Side-chain substitutions in a nanobody against flavodoxin

We start with a nanobody of 122 residues, modelled with its CDR3 lying along a strand of flavodoxin from Anaerovibrio, while CDR1 and CDR2 face the neighbouring helices.

The target sequence is: MMMGKALVAYFSVGQETAKVAKMVAGVEHADLFEIVPSVPYKPGDMEWLSKTSRVTIEQKDYFCRPKMAVPLANAGDYDTIFFGFPIWMFDAPKIIYTFLESFSLQGKTLVPFATSGGSGRRETEKKLQEYFRDKPVKLLPLFELNGMSRQDVFDWHKKLVF

The starting nanobody is: EVKLVESGGGLVQPGGSLRLSCAASGFTSDPLYMAWYRQTPGKQRDLVADIYDGGPQLYGDSVKGRFTISRDNTKNTVYLQMNSLKPEDTAVYYCTALGDQPGQGGLLLNSWGQGTQVTVSS

Predicted starting complex, target first:
């Protein structure tokens, strides 16, 4: 159960992450923010097996930070931020890191969730834990929410411990 | 700007019924989701029921089977039919909505109404 003001932020190319994020925002009584890249991803950008696709190049570059189209307003208002994404090459999409670096994280509780069907969850969680190791935040485990129904999300929400 | 107006609260005897209404205005488009919460003194607001556009309704465990949420998108209005009311249902009931609002740059805000008192007592 959420005690303070909460935000659900998400990045989605298809509808899987977006659908789950909207359900999470409902059950958490949270504001909802779509993380939109300034340069949209095209189908050719998403060729996972290509060494030269945009996604492959971005995900292999540790420092890549694709620009967001619109910054999050009033980020200081939120004590808890859920952030959702598809897993790309065993990591969060690099634009997630753009989002996380666009405001002060001090004192916030961060609740990551993914829509991957389970593939790469552990590896992605480890990368997030490393990324946040020296940051003044409380990071919850990476939750896998792919394919959840509205009822599943509600049941999950009731079990969250902050 | 955005305005959520609750109505239909009141005093009712145990076992009775009430129907709450919440009219939403000022959103740029139809709200993605609308809900009812309730609050008793000294406690946090609890989800009573929600209705997600195109999805199933959810209910809090204590009201399941007794309360029904419904929505009329042509009027951006949500209703809560409350049957078999118990003293434990006494609370201020708040309407909420998640949707686009002017000047928020694509950030969807959860808005609250002012609340309507429901009192279940002999």

Both chains are numbered sequentially, so these are not standard antibody numbers. Every structure and binding effect here, however plausible, is computed rather than measured.

In the binder's CDR3, L108 pairs backbone to backbone with target L32, flanked by L107 against target F33 and L109 against target D31. Binder Y37, T96, N110 and W112 gather around target H29. Over on the helices, binder L32 and Y33 meet target K22 and G26, binder D50 forms a salt bridge with target R150, and binder L47 and L58 rest on target F154. Every substitution is in the nanobody, and each variant is compared with the best design so far, which we call the parent.

Variant 1. We begin with Y59->P in CDR2 and G106->N in CDR3. Y59 has no lasting contact with the target, and G106 only grazes target L32. The modelled interface improves, and this becomes the parent. P59 makes no contact either, but N106 lies against target F33 and hydrogen-bonds to the backbone of target E34. That makes asparagine the likelier contributor, although the two substitutions are not separated.

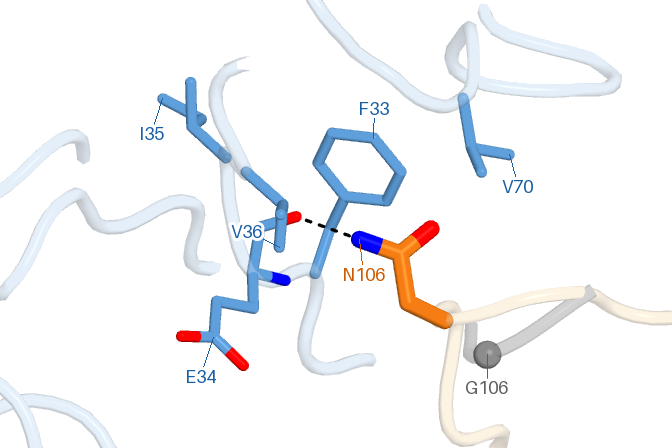
G106->N near target F33, E34 and V70, with the old residue in gray, the new in orange and the target's in blue. Here and below, any dashes link polar atoms that lie close in one sampled model; only those that persist from model to model count as bonds in the text.

Variant 2. Next come L109->R and N110->P in CDR3. L109 rests on target D31, while N110 hydrogen-bonds to target H29 and the A30 backbone, and through its own backbone to D31. The modelled interface deteriorates sharply, and the nanobody can no longer be placed reliably. Proline lacks both a side-chain amide and a backbone NH, so it probably undoes this network, though the arginine may share the blame.

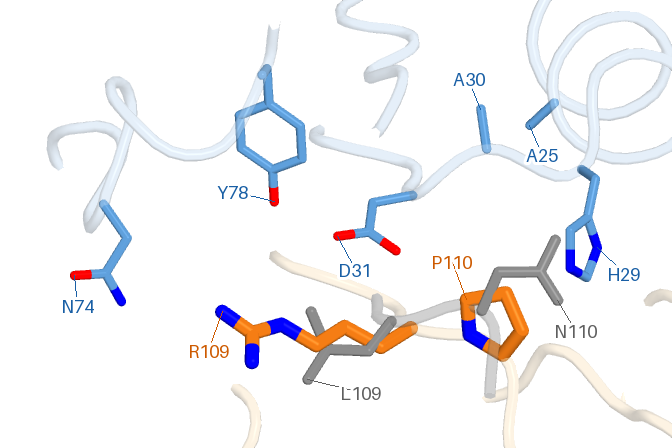
L109->R and N110->P beside target H29, A30 and D31.

Variant 3. In CDR2 we take Y52->D together with the reversal P59->Y. Y52 lies against target K22 and M23 and bonds to the M23 backbone; P59 has no partner. Overall, the modelled interface holds level, and the parent stays. Neither new residue engages the target, and contacts around target H29 rearrange. Either Y52 contributes little, or the change at 59 offsets its loss.

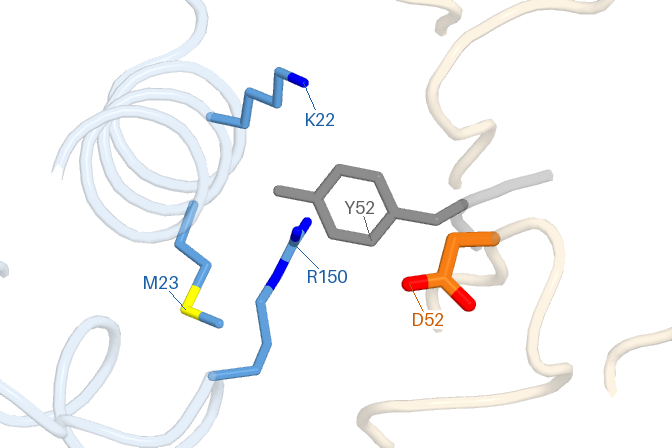
Y52->D with target K22, M23 and R150.

Variant 4. Now consider Y33->D in CDR1 and L109->N in CDR3. Y33 covers target G26 and hydrogen-bonds to its backbone, and L109 leans on target D31. The result is a large deterioration of the modelled interface, with no dependable binding geometry. A helical glycine leaves a flat patch that suits an aromatic ring, and a short, charged aspartate would cover it poorly. Losing the leucine may matter too.

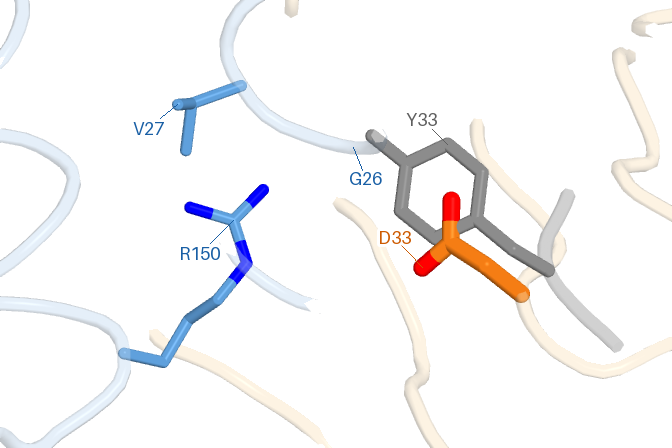
Y33->D near target G26, V27 and R150.

Variant 5. Q104->L and G105->R alter two CDR3 residues with no persistent target contact. Here the modelled interface improves, and both are carried forward. L104 brushes target A73, while R105 settles against target V70, which binder N106 now reaches as well. The loop plausibly gains by covering more nonpolar surface, something the long hydrocarbon stem of arginine can do, but we cannot divide the credit.

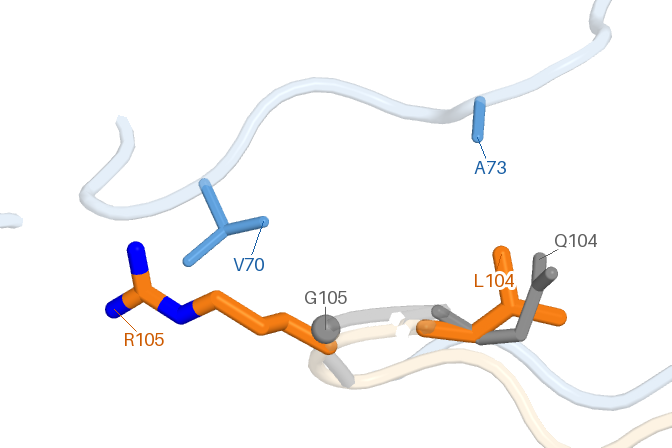
Q104->L and G105->R with target V70 and A73.

Variant 6. P56->S, on its own, replaces a CDR2 proline that does not engage the target. The modelled interface is essentially unchanged, so we keep the parent. The serine finds no stable partner in this model, and a new contact between binder L58 and target Q151 brings no evident benefit.

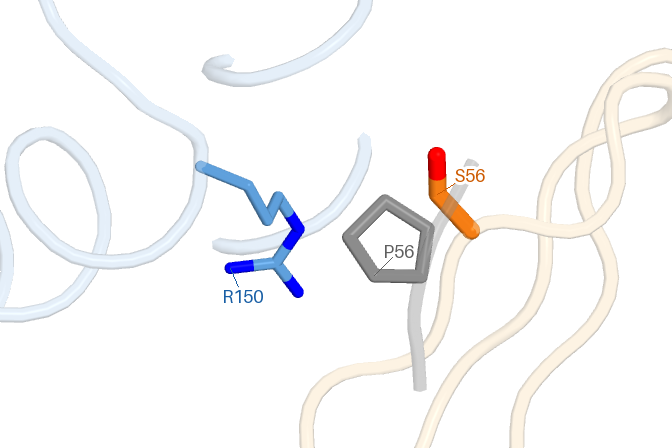
P56->S shown with target R150.

Variant 7. Back in CDR1, we have L32->F and Y33->N. Binder L32 touches target K22, and Y33 sits over target G26, bonded to its backbone. This time the modelled interface deteriorates badly. F32 still meets K22, but N33 loses hold of the target. As in variant 4, the missing tyrosine is a natural suspect, though neither variant changes it alone.

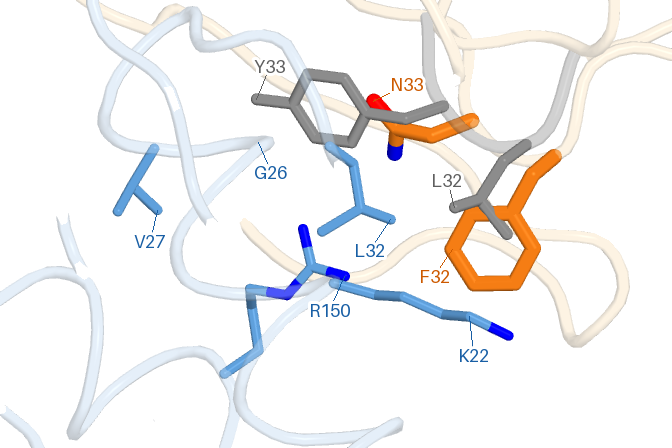
L32->F and Y33->N near target K22, G26 and V27.

Variant 8. L107->V shortens a CDR3 side chain that nestles against target F33 and L72. The modelled interface deteriorates by a wide margin. Valine only skims target L32 and F33, and binder L47, L98 and R105 lose their contacts with target F154, L32 and V70, respectively. Leucine's extra reach into this hydrophobic patch apparently helps seat the whole nanobody.

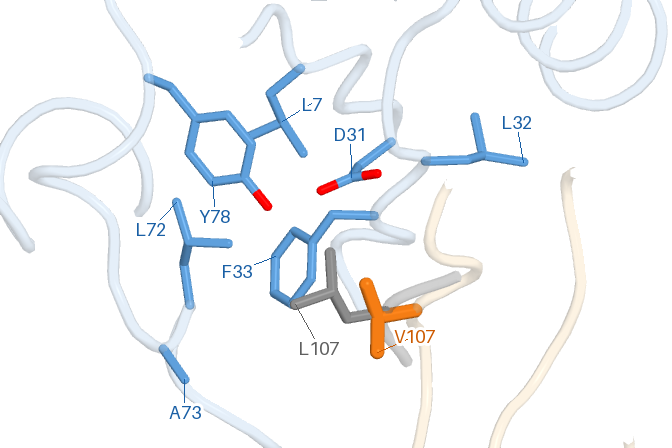
L107->V among target L32, F33 and L72.

Variant 9. Here D30->P in CDR1 accompanies P56->S. Neither original residue is in regular contact with the target. We see no appreciable change in the modelled interface, and neither substitution is kept. P30 has no partner, while S56 now hydrogen-bonds to target R150 through both backbone and side chain. Such bonds compete with water, which may be why they bring no clear gain.

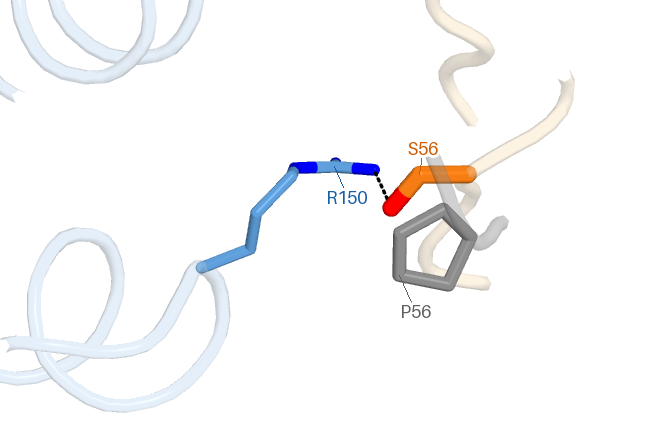
The P56->S substitution beside target R150.

Variant 10. We now pair L107->V with N110->S. The leucine contacts target F33 and L72, and the asparagine bonds with target H29, A30 and D31. A steep deterioration of the modelled interface follows. V107 keeps F33 but misses L72, and S110 retains only the backbone bond to D31. Serine seems too short to stand in for asparagine, although valine alone already costs a great deal.

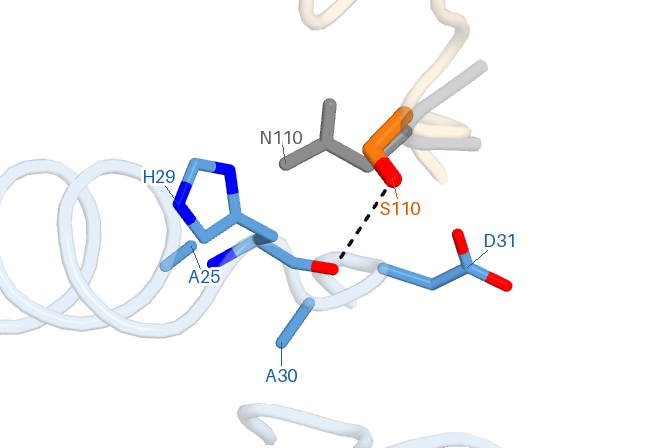
N110->S with target H29, A30 and D31.

Variant 11. L107->T and N110->L revisit those positions, one facing target F33 and L72, the other target H29 through D31. The modelled interface deteriorates severely. T107 makes only glancing contact with target L32 and F33. L110 still touches H29 and keeps the backbone bond to D31, but its side chain cannot hydrogen-bond. Binder N106 also loses a bond to the target E34 backbone. Both swaps probably mismatch their surroundings: short and polar in a greasy patch, nonpolar among hydrogen-bond partners.

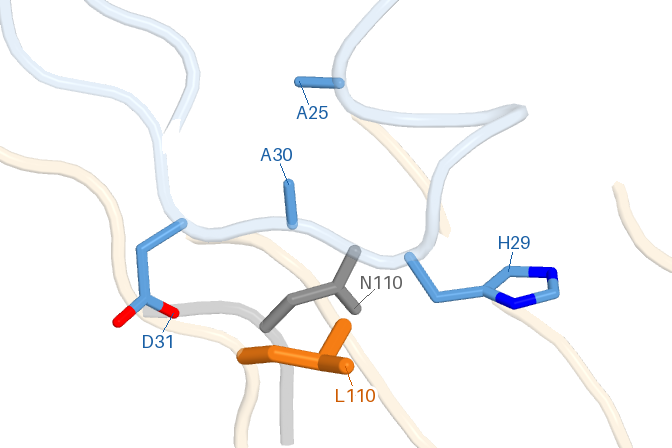
N110->L with target H29, A30 and D31.

Variant 12. P56->S and P59->Y remove two CDR2 prolines, neither of which holds the target. Together they improve the modelled interface, giving us a new parent. S56 hydrogen-bonds to target R150, while Y59 has no direct partner. Binder Y37 engages target H29 as T96 lets go and N110 loses its bond there, and binder Y33 loses its bond to target G26. Since serine alone made no difference, restoring Y59 seems to matter in this setting, perhaps by relaxing the backbone.

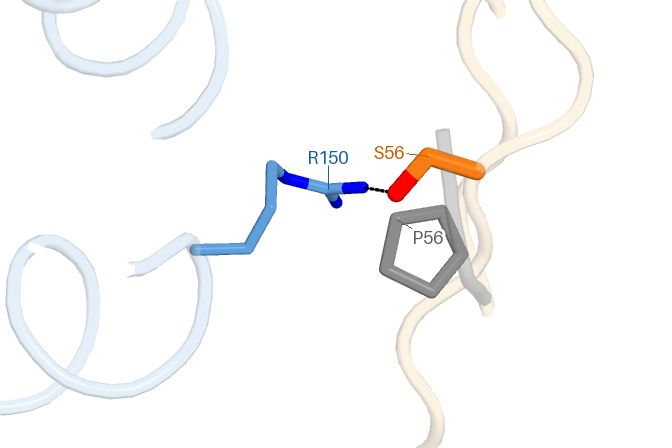
P56->S next to target R150.

Variant 13. S56->W and L109->Y introduce two aromatic rings. S56 is bonded to target R150, and L109 lies against target D31. The modelled interface deteriorates, and the parent stands. W56 gives up the R150 bonds and lies against target K19 and M23, while Y109 still meets D31. The added bulk may not repay the lost polar contacts, but either substitution could be responsible.

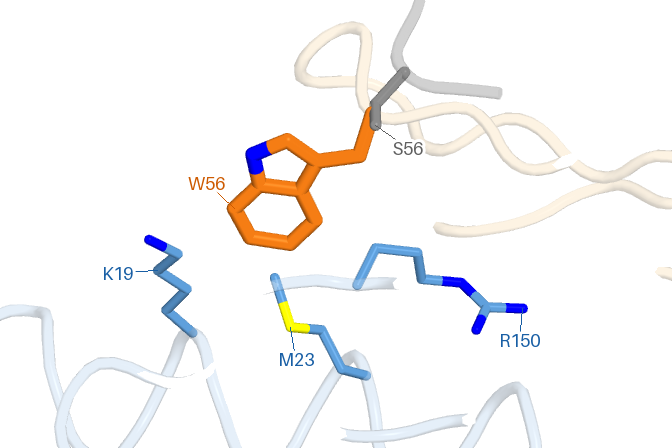
S56->W near target K19, M23 and R150.

Variant 14. N106->M changes a single CDR3 residue, one that touches target F33 and V70 and bonds to the target E34 backbone through both its backbone and its side chain. The modelled interface deteriorates greatly. Methionine contacts target F33 and L72, but the bonds to E34 are gone, as is the bond from binder Y37 to target H29. Hydrophobic contact appears to be a poor replacement for hydrogen bonding along this strand.

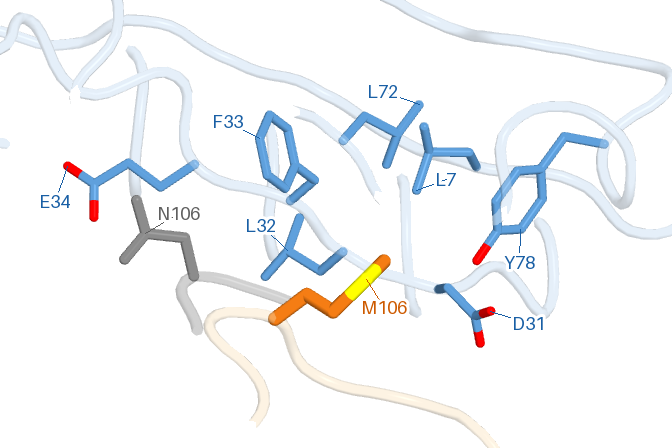
N106->M among target F33, E34 and L72.

Variant 15. D30->P now comes alone, replacing a CDR1 aspartate with no settled target contact. The modelled interface improves, and the proline is carried forward. P30 does not engage the target either, but binder L98 gains contact with target A25, and N110 bonds to the target H29 backbone. Proline may stiffen CDR1 usefully in this parent; the contacts do not explain why variant 9 showed no such benefit.

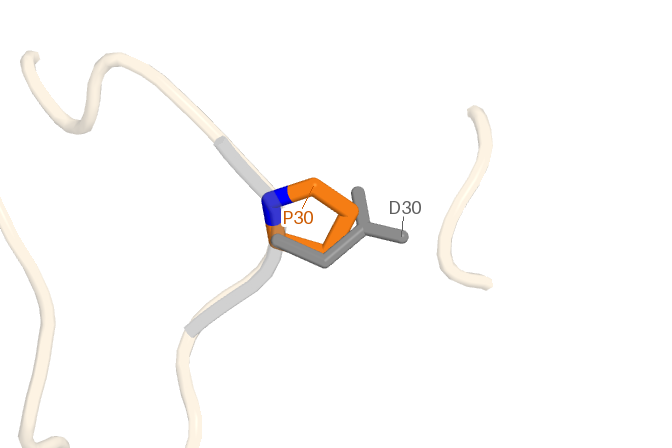
D30->P, with no target residue near enough to be drawn.

Variant 16. We turn to L58->V in CDR2 and N106->Q in CDR3. L58 rests against target Q151 and F154, and N106 touches target F33 and V70 while bonding to the E34 backbone. The modelled interface suffers a large deterioration. V58 contacts target R150 instead of its former partners. Q106 keeps the backbone pairing and adds target V36, but loses the side-chain bond to E34. Glutamine may be too long to place its amide, though the loss at F154 could also count.

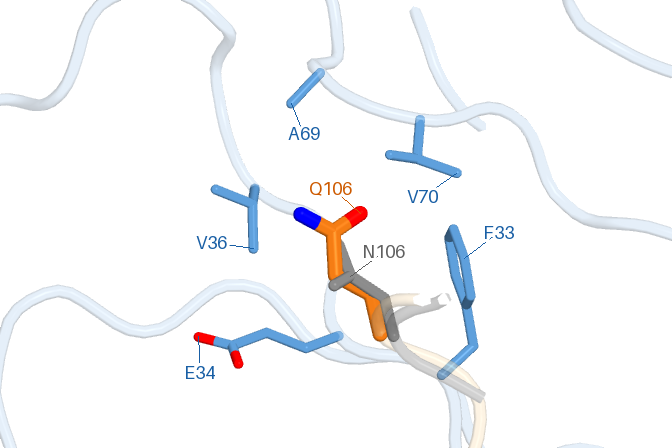
N106->Q with target F33, E34, V36 and V70.

The best design overall is variant 15. It carries D30->P, P56->S, Q104->L, G105->R and G106->N, with position 59 back at its original tyrosine. Its modelled interface is greatly improved over the start and is predicted with confidence.

Its sequence is: EVKLVESGGGLVQPGGSLRLSCAASGFTSPPLYMAWYRQTPGKQRDLVADIYDGGSQLYGDSVKGRFTISRDNTKNTVYLQMNSLKPEDTAVYYCTALGDQPGLRNLLLNSWGQGTQVTVSS

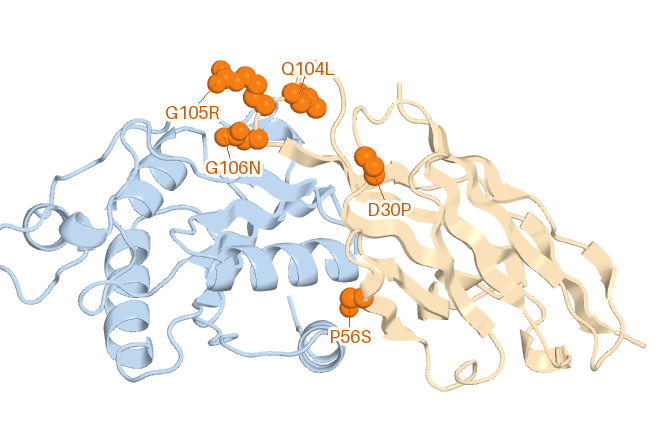
The final complex, with the target in pale blue, the binder in pale orange and the side chains that differ from the start as orange spheres.

So what does this flavodoxin want from a binder? Above all, the predictions favor a CDR3 that pairs with the target strand from D31 to E34. The clearest evidence is at binder 106, where asparagine bonds to the target backbone, and at 107, where leucine reaches the hydrophobic patch at target F33. Beside them, binder L108 pairs with target L32, and R105 extends the contact to target V70.

On the less direct evidence of paired substitutions, the predictions also favor binder N110 at the target H29 loop, L109 against target D31, Y33 over target G26 and L58 on target F154. Target R150 is met by an acidic side chain at binder 50 and a small hydroxyl at 56, the latter favored alongside Y59. Proline at binder 30 helps in that background without contacting the target.

What the predictions disfavor is a shorter side chain at 107, a longer one at 106, and variants that put a small polar residue at 33 or remove the amide at 110. Even a swap as conservative as leucine to valine can be costly in the models, so length deserves as much attention as chemistry.